The target, a STAS/SEC14 domain-containing protein from Oceanicaulis: MPEIGVLRYNITGLETNAETEPGLVNICRRLEAEPQWTGVLFDHSQSQISYTLAEFSERVDYAIKHFPRRVKIAYVFNPQTFVVSARASKLLSSSGIQAQAFPNAKDALDYLVSTENWVRRA

The starting binder, an antibody Fv made of VH and VL: VH: EVQLVQSGAEVKKPGSSVKVSCKASGYTFTNDYIHWVRQAPGQGLEWIGEINTSNGNTNYNQKFKDRATLTVDKSTSTAYMELSSLRSEDTAVYYCARWYVDTDEMQLRIIWGQGTLVTVSS VL: DIQMTQSPSSVSASVGDRVTITCKASQGILDLVAWYQQKPGKSPKLLIYAGDNRQSGVPSRFSDSGSGTDFTLTISSLQPEDFATYFCQQLFNSSATFGGGTKVEIK

Predicted starting complex, target first:
Amino acid sequence: MPEIGVLRYNITGLETNAETEPGLVNICRRLEAEPQWTGVLFDHSQSQISYTLAEFSERVDYAIKHFPRRVKIAYVFNPQTFVVSARASKLLSSSGIQAQAFPNAKDALDYLVSTENWVRRA
Amino acid sequence: EVQLVQSGAEVKKPGSSVKVSCKASGYTFTNDYIHWVRQAPGQGLEWIGEINTSNGNTNYNQKFKDRATLTVDKSTSTAYMELSSLRSEDTAVYYCARWYVDTDEMQLRIIWGQGTLVTVSS
Amino acid sequence: DIQMTQSPSSVSASVGDRVTITCKASQGILDLVAWYQQKPGKSPKLLIYAGDNRQSGVPSRFSDSGSGTDFTLTISSLQPEDFATYFCQQLFNSSATFGGGTKVEIK
């Protein structure tokens, strides 16, 4: 979605660490190299979680360390991915990354293109 | 009011199969997870598996993977759990449980069926 | 899979007592635990999940605490309707692993 500065990632099926960790590393590298991106959408509405909490924690820690603070994160959840997505967004927010979880992509995109919270940082 | 109504009690012989139904009342299946859990007399809760009502994707407890089959009929908003090769230790109350997100309050909700007693005896 | 070890298996208590039930996860799960109440002959009822997500109609005397591997459900002042069996459950992944249960009985 280059016209609005949002990278969108649609995740489907069973989420394992082997599938998701390499993607996060590549996303962070891309955001660092391409400053036009101001939002990232992780759509978990069609997936299930099977990775361990240790693996989840490693991904959150990696994002906290490497994710550019100019970029907002939105998660789209289903009932199975809701609790983890909500917790991920809360952990990231507590560390200064703008992140929130949403029940649908429309609300997620509205959040990602909003400038209100980003302006207050300045 | 949202309810899950399960099929009636069953008495089965060892080696046979049982199929328990779980019909949604007050809503139609959409973007839900149905979990199946059993409780032997005087015992705790044991998770059998889950099914996504929109795409049919399943995840099973390894203990039951070779004997349990979860299905959904979206046209009737009914979930099914079939357990084969029954033995006396399969005597239990079998519950279905709906996991959904209340988007007005952003809360996980878990609604349980009334339970189905399955007795396996020779 | 994540194993949930619950203790005690039973407790005898009087109305007004403070009751504490514990769950230990085999690996860290943050505060992603759910607590259920089950009365005889009834299906389980979700009380609280993930720290401060109390379900509608659940009295404030029910609270949970803990993070990582050790979790606690507290009933601050036991009422007659609270005599039941309580279960914990991990919420991290799709496996819905439960603790063994704690029966709260009238003394």
């Amino acid at each position: 979605m280059p016209e609005i500065g949002v990278l969108r990632y649609n995740i489907t099926g069973l989420e394992t660490n082997a599938e998701t960790e390499p993607g996060l590393v590549n996303i962070c590298r891309r955001l660092e190299a391409e400053p036009q991106w101001t939002g990232v959408l992780f759509d978990h509405s069609q997936s299930q979680i099977s990775y361990t909490l240790a693996e989840f924690s490693e991904r959150v820690d990696y994002a906290i360390k490497h994710f550019p603070r100019r970029v907002k994160i939105a998660y789209v959840f289903n009932p199975q991915t809701f609790v983890v997505s909500a917790r991920a967004s809360k952990l990231l927010s507590s560390s200064g990354i703008q992140a929130q979880a949403f029940p649908n992509a429309k609300d997620a995109l509205d959040y990602l293109v909003s400038t209100e919270n980003w302006v207050r940082r300045a | 009011e949202v309810q899950l109504v399960q099929s009636g009690a069953e008495v089965k012989k060892p080696g046979s199969s049982v199929k328990v139904s779980c019909k949604a009342s007050g809503y139609t299946f959409t973007n839900d997870y149905i979990h199946w859990v059993r409780q032997a007399p005087g015992q705790g809760l044991e998770w059998i598996g889950e099914i996504n009502t929109s795409n049919g994707n399943t995840n099973y407890n390894q203990k039951f993977k070779d004997r349990a089959t979860l299905t959904v009929d979206k046209s009737t908003s009914t979930a099914y759990m079939e357990l084969s090769s029954l033995r006396s230790e399969d005597t239990a109350v079998y519950y279905c449980a709906r996991w959904y997100v209340d988007t007005d309050e952003m809360q996980l909700r878990i609604i349980w069926g009334q339970g189905t007693l399955v007795t396996v005896s020779s | 899979d994540i194993q949930m070890t619950q203790s005690p298996s039973s407790v005898s208590a009087s109305v007004g007592d403070r009751v504490t039930i514990t769950c230990k996860a085999s690996q860290g799960i943050l505060d992603l635990v759910a607590w259920y109440q089950q009365k005889p002959g009834k299906s389980p009822k979700l009380l609280i999940y993930a720290g401060d997500n109390r379900q509608s109609g659940v009295p404030s005397r029910f609270s949970d605490s803990g993070s990582g591997t050790d979790f606690t459900l507290t009933i601050s002042s036991l009422q007659p309707e609270d005599f039941a069996t309580y279960f914990c459950q991990q919420l991290f992944n799709s496996s819905a692993t439960f603790g063994g249960g704690t029966k709260v009985e009238i003394k």

The site combines loops with helical surface. On the target, a loop running through Gln48, Ile49, Ser50 and Tyr51 leads to helical Leu53 and Phe56, while another, from Phe77 to Gln80, leads to Phe82, Val83, Val84 and Arg87.

At the start, the binder's CDR-H3 covers target Phe77, Pro79, Phe82 and Pro103, and VH Glu50 hydrogen-bonds to target Gln48. VL Leu30 and Phe92 both lie against target Leu53 and Phe56, and VL Asp31 forms a salt bridge with target Arg87. Residues are numbered sequentially along each chain, not by an antibody scheme.

Every structure and outcome here is a computed prediction, not a measurement. Each candidate is made from, and compared with, the best design so far: the incumbent.

The first candidate, bearing VL G28F and VL N93I, is predicted to engage the target about as tightly as the starting design. Phe28 rests against target Leu53, which glycine only grazed, but Ile93 trades asparagine's packing on target Ile49 for faint contact with Ile49, Ser50 and Tyr51. Elsewhere, VH Asn31 gains a hydrogen bond to the backbone of target Ser45, VH Glu50 loses its bond to target Gln48, and VH Tyr33 comes off target Pro79. Gains and losses may cancel, and neither edit is kept.

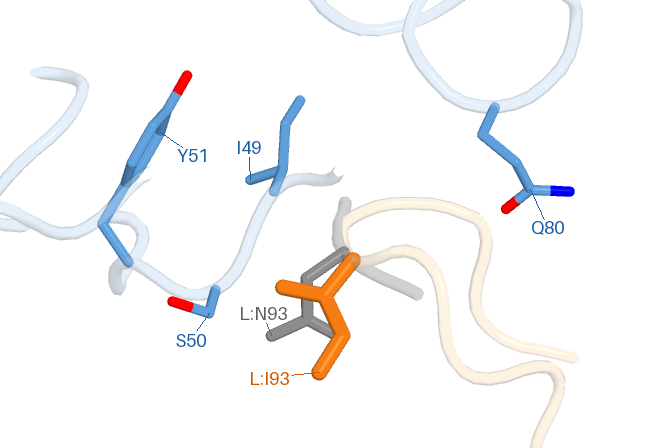
VL N93I, with the old side chain in gray, the new one in orange, and target Ile49, Ser50, Tyr51 and Gln80 in blue. Throughout, dashed lines are the polar contacts of just the one model drawn; the text goes by what most predictions agree on, which may be fewer bonds.

Once VH Y100F is introduced, predicted binding becomes neither tighter nor weaker. Either ring merely brushes target Pro79, so the tyrosine hydroxyl seems to add little to the interface. Tyrosine stays.

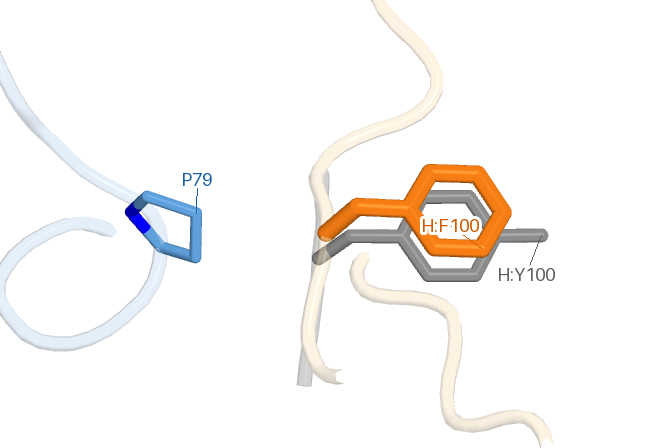
VH Y100F beside target Pro79.

Carrying VH Q107V, the binder is expected to be much like the incumbent. This CDR-H3 position lies at the fringe of target Phe82, and replacing a polar amide with a short hydrophobic branch leaves the contact just as faint. The edit is dropped.

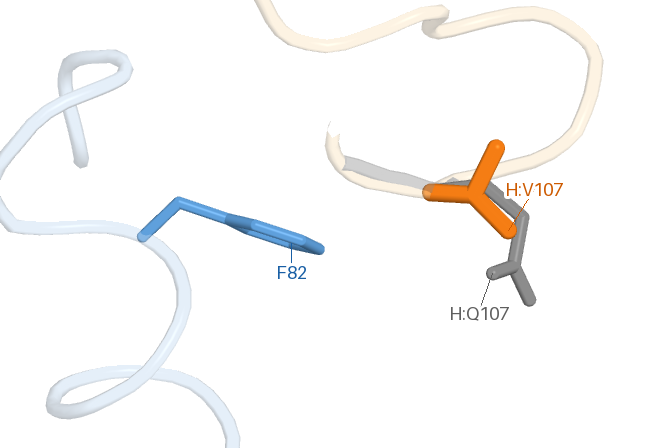
VH Q107V beside target Phe82.

The candidate bearing VH N55L holds the target about as tightly as the incumbent in the model. Leucine in CDR-H2 settles against target Gln46, which asparagine hardly reached. A hydrophobic side chain may earn little against a polar loop residue, and Asn55 stays.

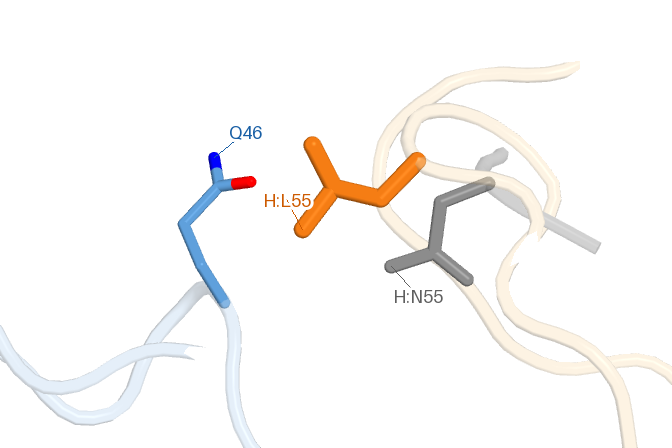
VH N55L with target Gln46.

With VH T53V introduced, computed binding is essentially unchanged. Neither threonine nor the similarly shaped valine makes lasting contact with the target. The hydrogen bond from VH Glu50 to target Gln48 disappears at no evident cost, suggesting that it carries little weight. The edit is not kept.

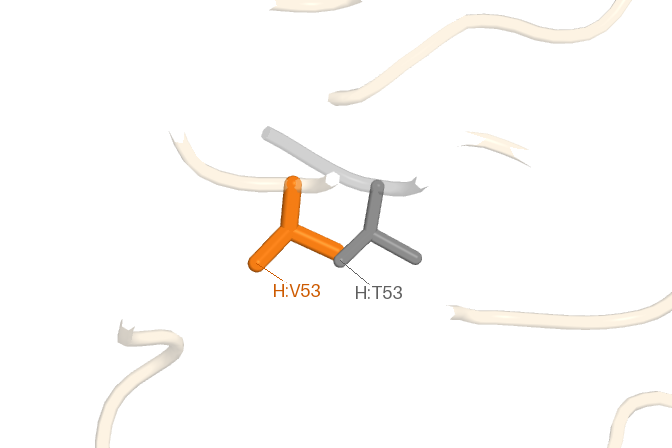
VH T53V, with no target residue close enough to be drawn.

Carrying VH Y100I and VL D31Y, the binder is predicted to be far weaker than the incumbent. The model cannot place it reliably on the target, so there are no new contacts to read. Tyrosine lacks the negative charge that paired VL Asp31 with target Arg87, which is one plausible cause. But although VH Tyr100 only skims target Pro79, exchanging its ring for a branched isoleucine could disturb CDR-H3. The effects cannot be separated, and both edits are discarded.

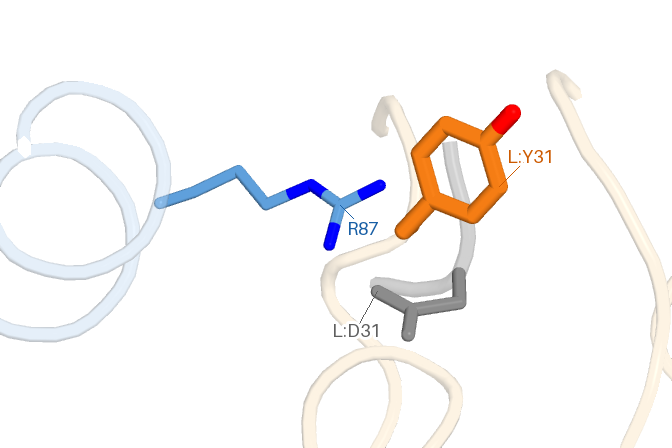
VL D31Y with target Arg87.

The binder bearing VH Q107K is modelled to engage the target as tightly as the incumbent does. Lysine, like glutamine, makes only glancing contact with target Phe82, and its positive charge finds no partner on the target. Glutamine remains.

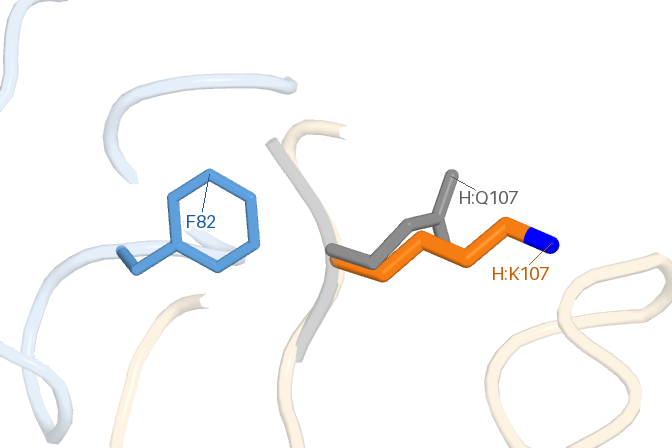
VH Q107K near target Phe82.

When VH D32N and VH Q107K go in together, predicted affinity again holds level. Asn32 removes a negative charge from CDR-H1 and gives up a marginal contact with target Pro79, while Lys107 stays at the edge of target Phe82. Charge at these peripheral positions appears to matter little, and neither edit is retained.

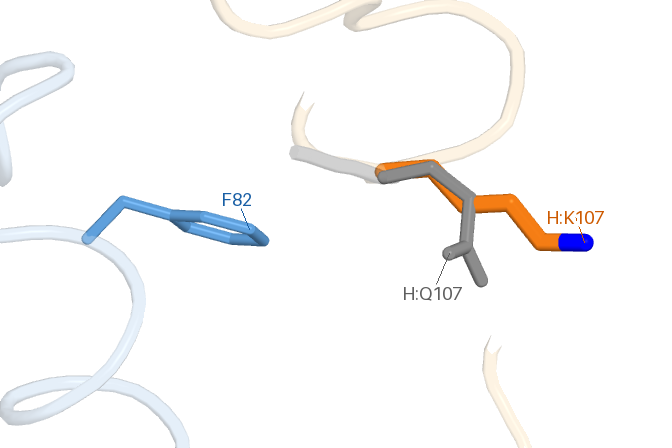
VH Q107K, one of the paired edits, near target Phe82.

Carrying VL L30I, the candidate is expected to bind no differently from the incumbent. Isoleucine lies against target Leu53, Phe56 and Arg87, just as leucine does. This patch apparently accepts either branching pattern in a hydrophobic side chain of this size. Leucine stays.

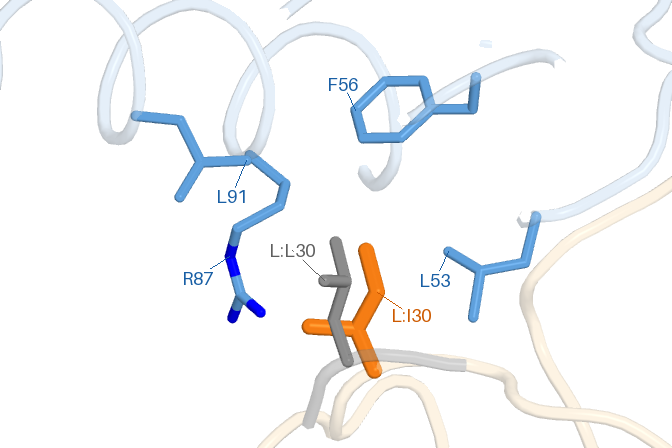
VL L30I among target Leu53, Phe56, Arg87 and Leu91.

The binder bearing VL G28K matches the incumbent in predicted strength. Lysine's long side chain leans on target Leu53, where glycine had almost nothing to offer. Meanwhile, target Gln80 gains a hydrogen bond from VH Glu50 and loses its packing with VL Ser94. As with phenylalanine earlier, more contact here brings no net benefit, and the starting design remains the incumbent.

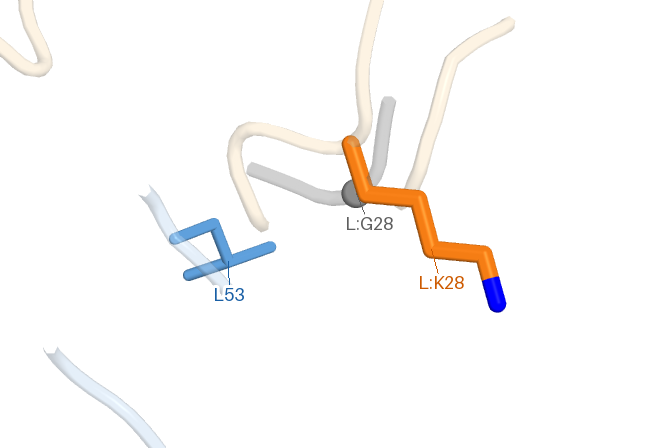
VL G28K next to target Leu53.

Once VH W99L and VL S94Y are introduced, the binder is predicted to bind more tightly. The smaller VH Leu99 fits against target Pro79, which tryptophan only grazed. VL Ser94 rested on target Gln80 alone, whereas Tyr94 also reaches target Leu14, Gln48 and Ser50 and makes a backbone-to-backbone hydrogen bond with Ile49. Target Gln48 exchanges its hydrogen bond with VH Glu50 for bonds with VH Tyr33 and Asn59, and VL Tyr49, a framework residue, meets target Val83.

A broad aromatic ring may help seat CDR-L3 along the target loop so that the backbones can pair, though this candidate alone cannot divide the credit. Both edits pass into the new incumbent.

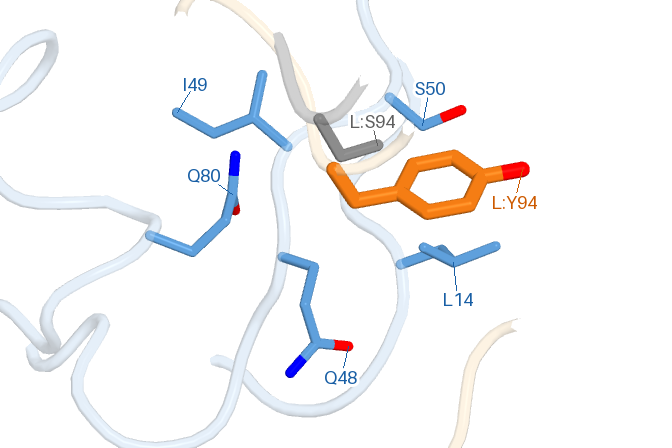
VL S94Y among target Leu14, Gln48, Ile49, Ser50 and Gln80.

Carrying VL L32A, the binder is computed to be stronger than that incumbent. Locally it loses contact: leucine pressed on target Val83, and alanine scarcely reaches it. But VL Tyr49 now packs against target Phe82, and VL Phe92 gains a backbone hydrogen bond to target Gln80, even as VH Tyr33 and VL Tyr94 ease away from that glutamine. Removing bulk may let the neighbouring residues settle into a better fit. Ala32 is carried forward.

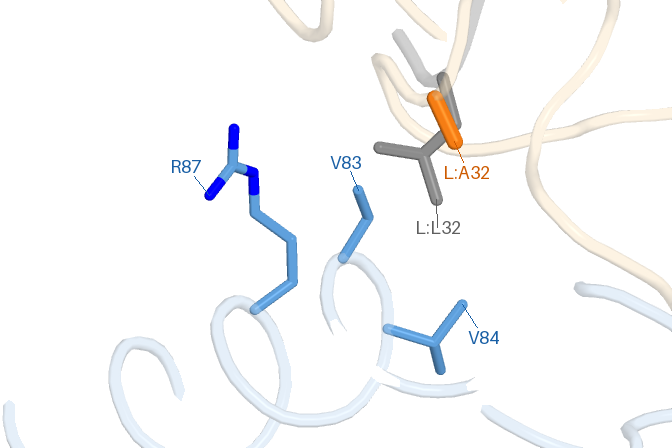
VL L32A facing target Val83, Val84 and Arg87.

The candidate bearing VL N93H is predicted to engage the target more tightly than the incumbent does. Asparagine lay against target Ile49 and had a backbone hydrogen bond to target Gln80. Histidine instead rests on target Ser50, while VL Tyr94 takes up the packing against Ile49. A flat, polar ring may suit this loop surface. The earlier isoleucine brought no gain, although it came with another edit and different neighbours. His93 joins the incumbent.

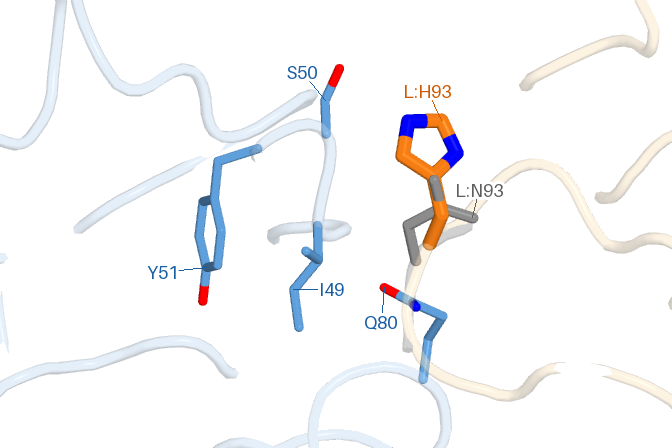
VL N93H alongside target Ile49, Ser50, Tyr51 and Gln80.

Once VL F92S is introduced, the binder becomes far weaker in the prediction. Phenylalanine nestles among target Ile49, Tyr51, Thr52, Leu53 and Val84, with a backbone hydrogen bond to Gln80. Serine manages only slight contact with target Ile49, Ser50 and Tyr51. The damage also spreads: VL Tyr94 loses both its packing and its backbone bond with target Ile49, and VL Tyr49 leaves target Phe82. The ring probably fills a largely hydrophobic hollow and steadies its neighbours, which a small polar side chain cannot do. Phe92 stays.

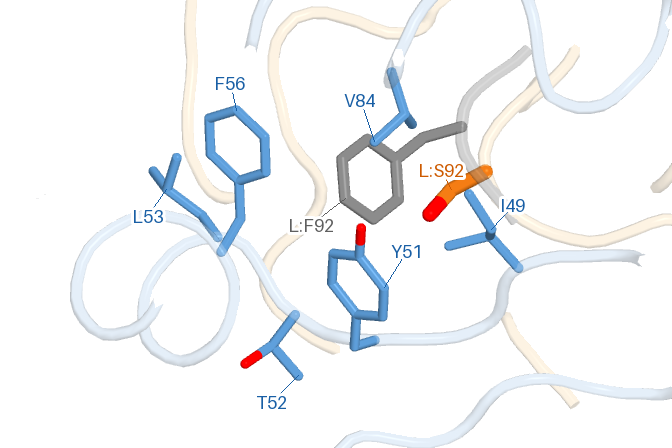
VL F92S with target Ile49, Tyr51, Thr52, Leu53, Phe56 and Val84.

Carrying VH L99T, the binder is expected to be on a par with the incumbent. Threonine keeps only a light touch on target Pro79, so leucine's closer packing there looks dispensable. With no gain, the edit is set aside.

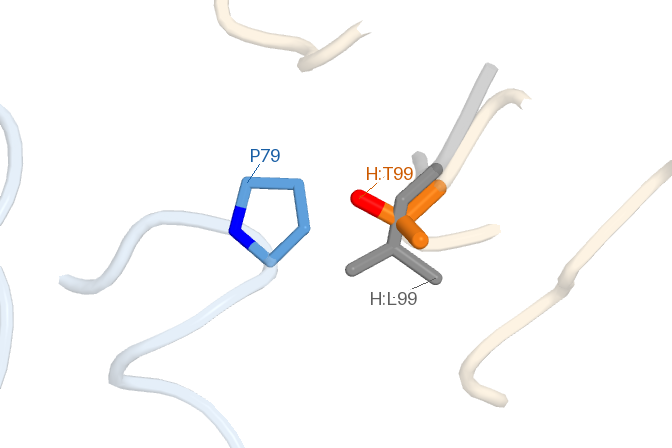
VH L99T beside target Pro79.

The binder bearing VH L99Y is modelled to hold the target about as tightly as the incumbent. Tyrosine, despite its size, also reduces leucine's packing on target Pro79 to a passing contact. This tolerance hints that VL S94Y drove the earlier paired gain, though removing tryptophan may have helped too. Leu99 remains.

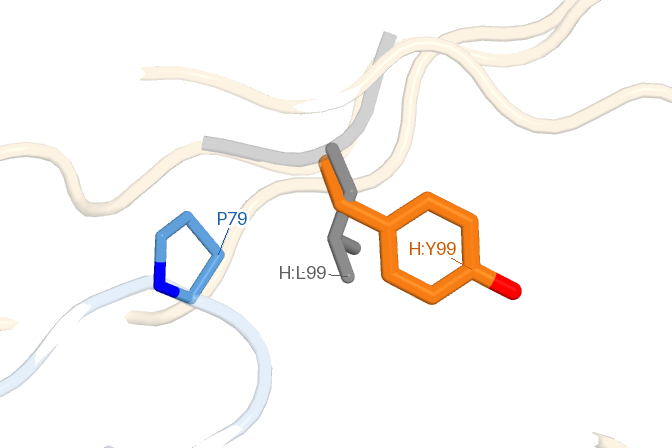
VH L99Y beside target Pro79.

The best design overall carries VH W99L with VL L32A, N93H and S94Y. It has a confidently modelled interface and is predicted to bind far better than the start.

Its sequence: VH: EVQLVQSGAEVKKPGSSVKVSCKASGYTFTNDYIHWVRQAPGQGLEWIGEINTSNGNTNYNQKFKDRATLTVDKSTSTAYMELSSLRSEDTAVYYCARLYVDTDEMQLRIIWGQGTLVTVSS VL: DIQMTQSPSSVSASVGDRVTITCKASQGILDAVAWYQQKPGKSPKLLIYAGDNRQSGVPSRFSDSGSGTDFTLTISSLQPEDFATYFCQQLFHYSATFGGGTKVEIK

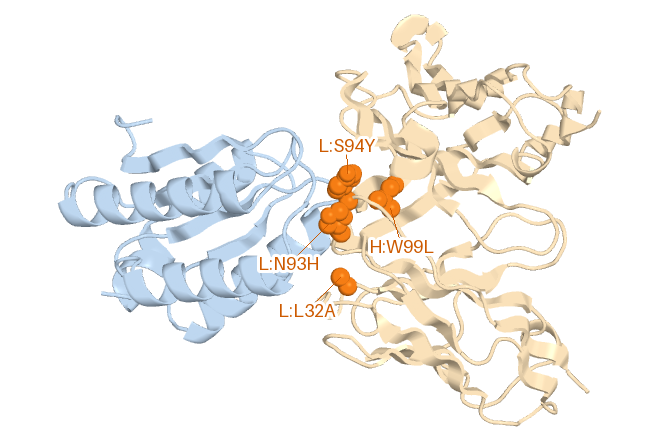
The whole final complex, with the target in pale blue, the binder in pale orange, and side chains that differ from the start as orange spheres.

Against this target, the predictions favor a run of rings in CDR-L3. The clearest anchor is VL Phe92, a large hydrophobic side chain set against target Ile49, Tyr51, Leu53 and Val84. Beside it, VL His93 offers a polar ring to target Ser50, and VL Tyr94 spreads across target Leu14 and the Gln48 loop while pairing its backbone with Ile49. At VL 32, near target Val83, small alanine is preferred to leucine.

Around that core, the favored model keeps hydrophobic VH Val101, Met106 and Leu108 over the target patch around Phe82, with VH Tyr33 and Asn59 hydrogen-bonding to target Gln48, though none of these binder residues is tested by an edit. VL 30 takes leucine or isoleucine, and VH 99 takes leucine, threonine or tyrosine. Edits at VL 28 and at VH 32, 53, 55 and 107 bring no predicted gain, even where they add contact.

The predictions argue against a small polar residue at VL 92 and against combining VH Y100I with VL D31Y. The salt bridge from VL Asp31 is not among the final contacts, so the lesson there is to avoid that pair of edits without assuming that the charge is essential.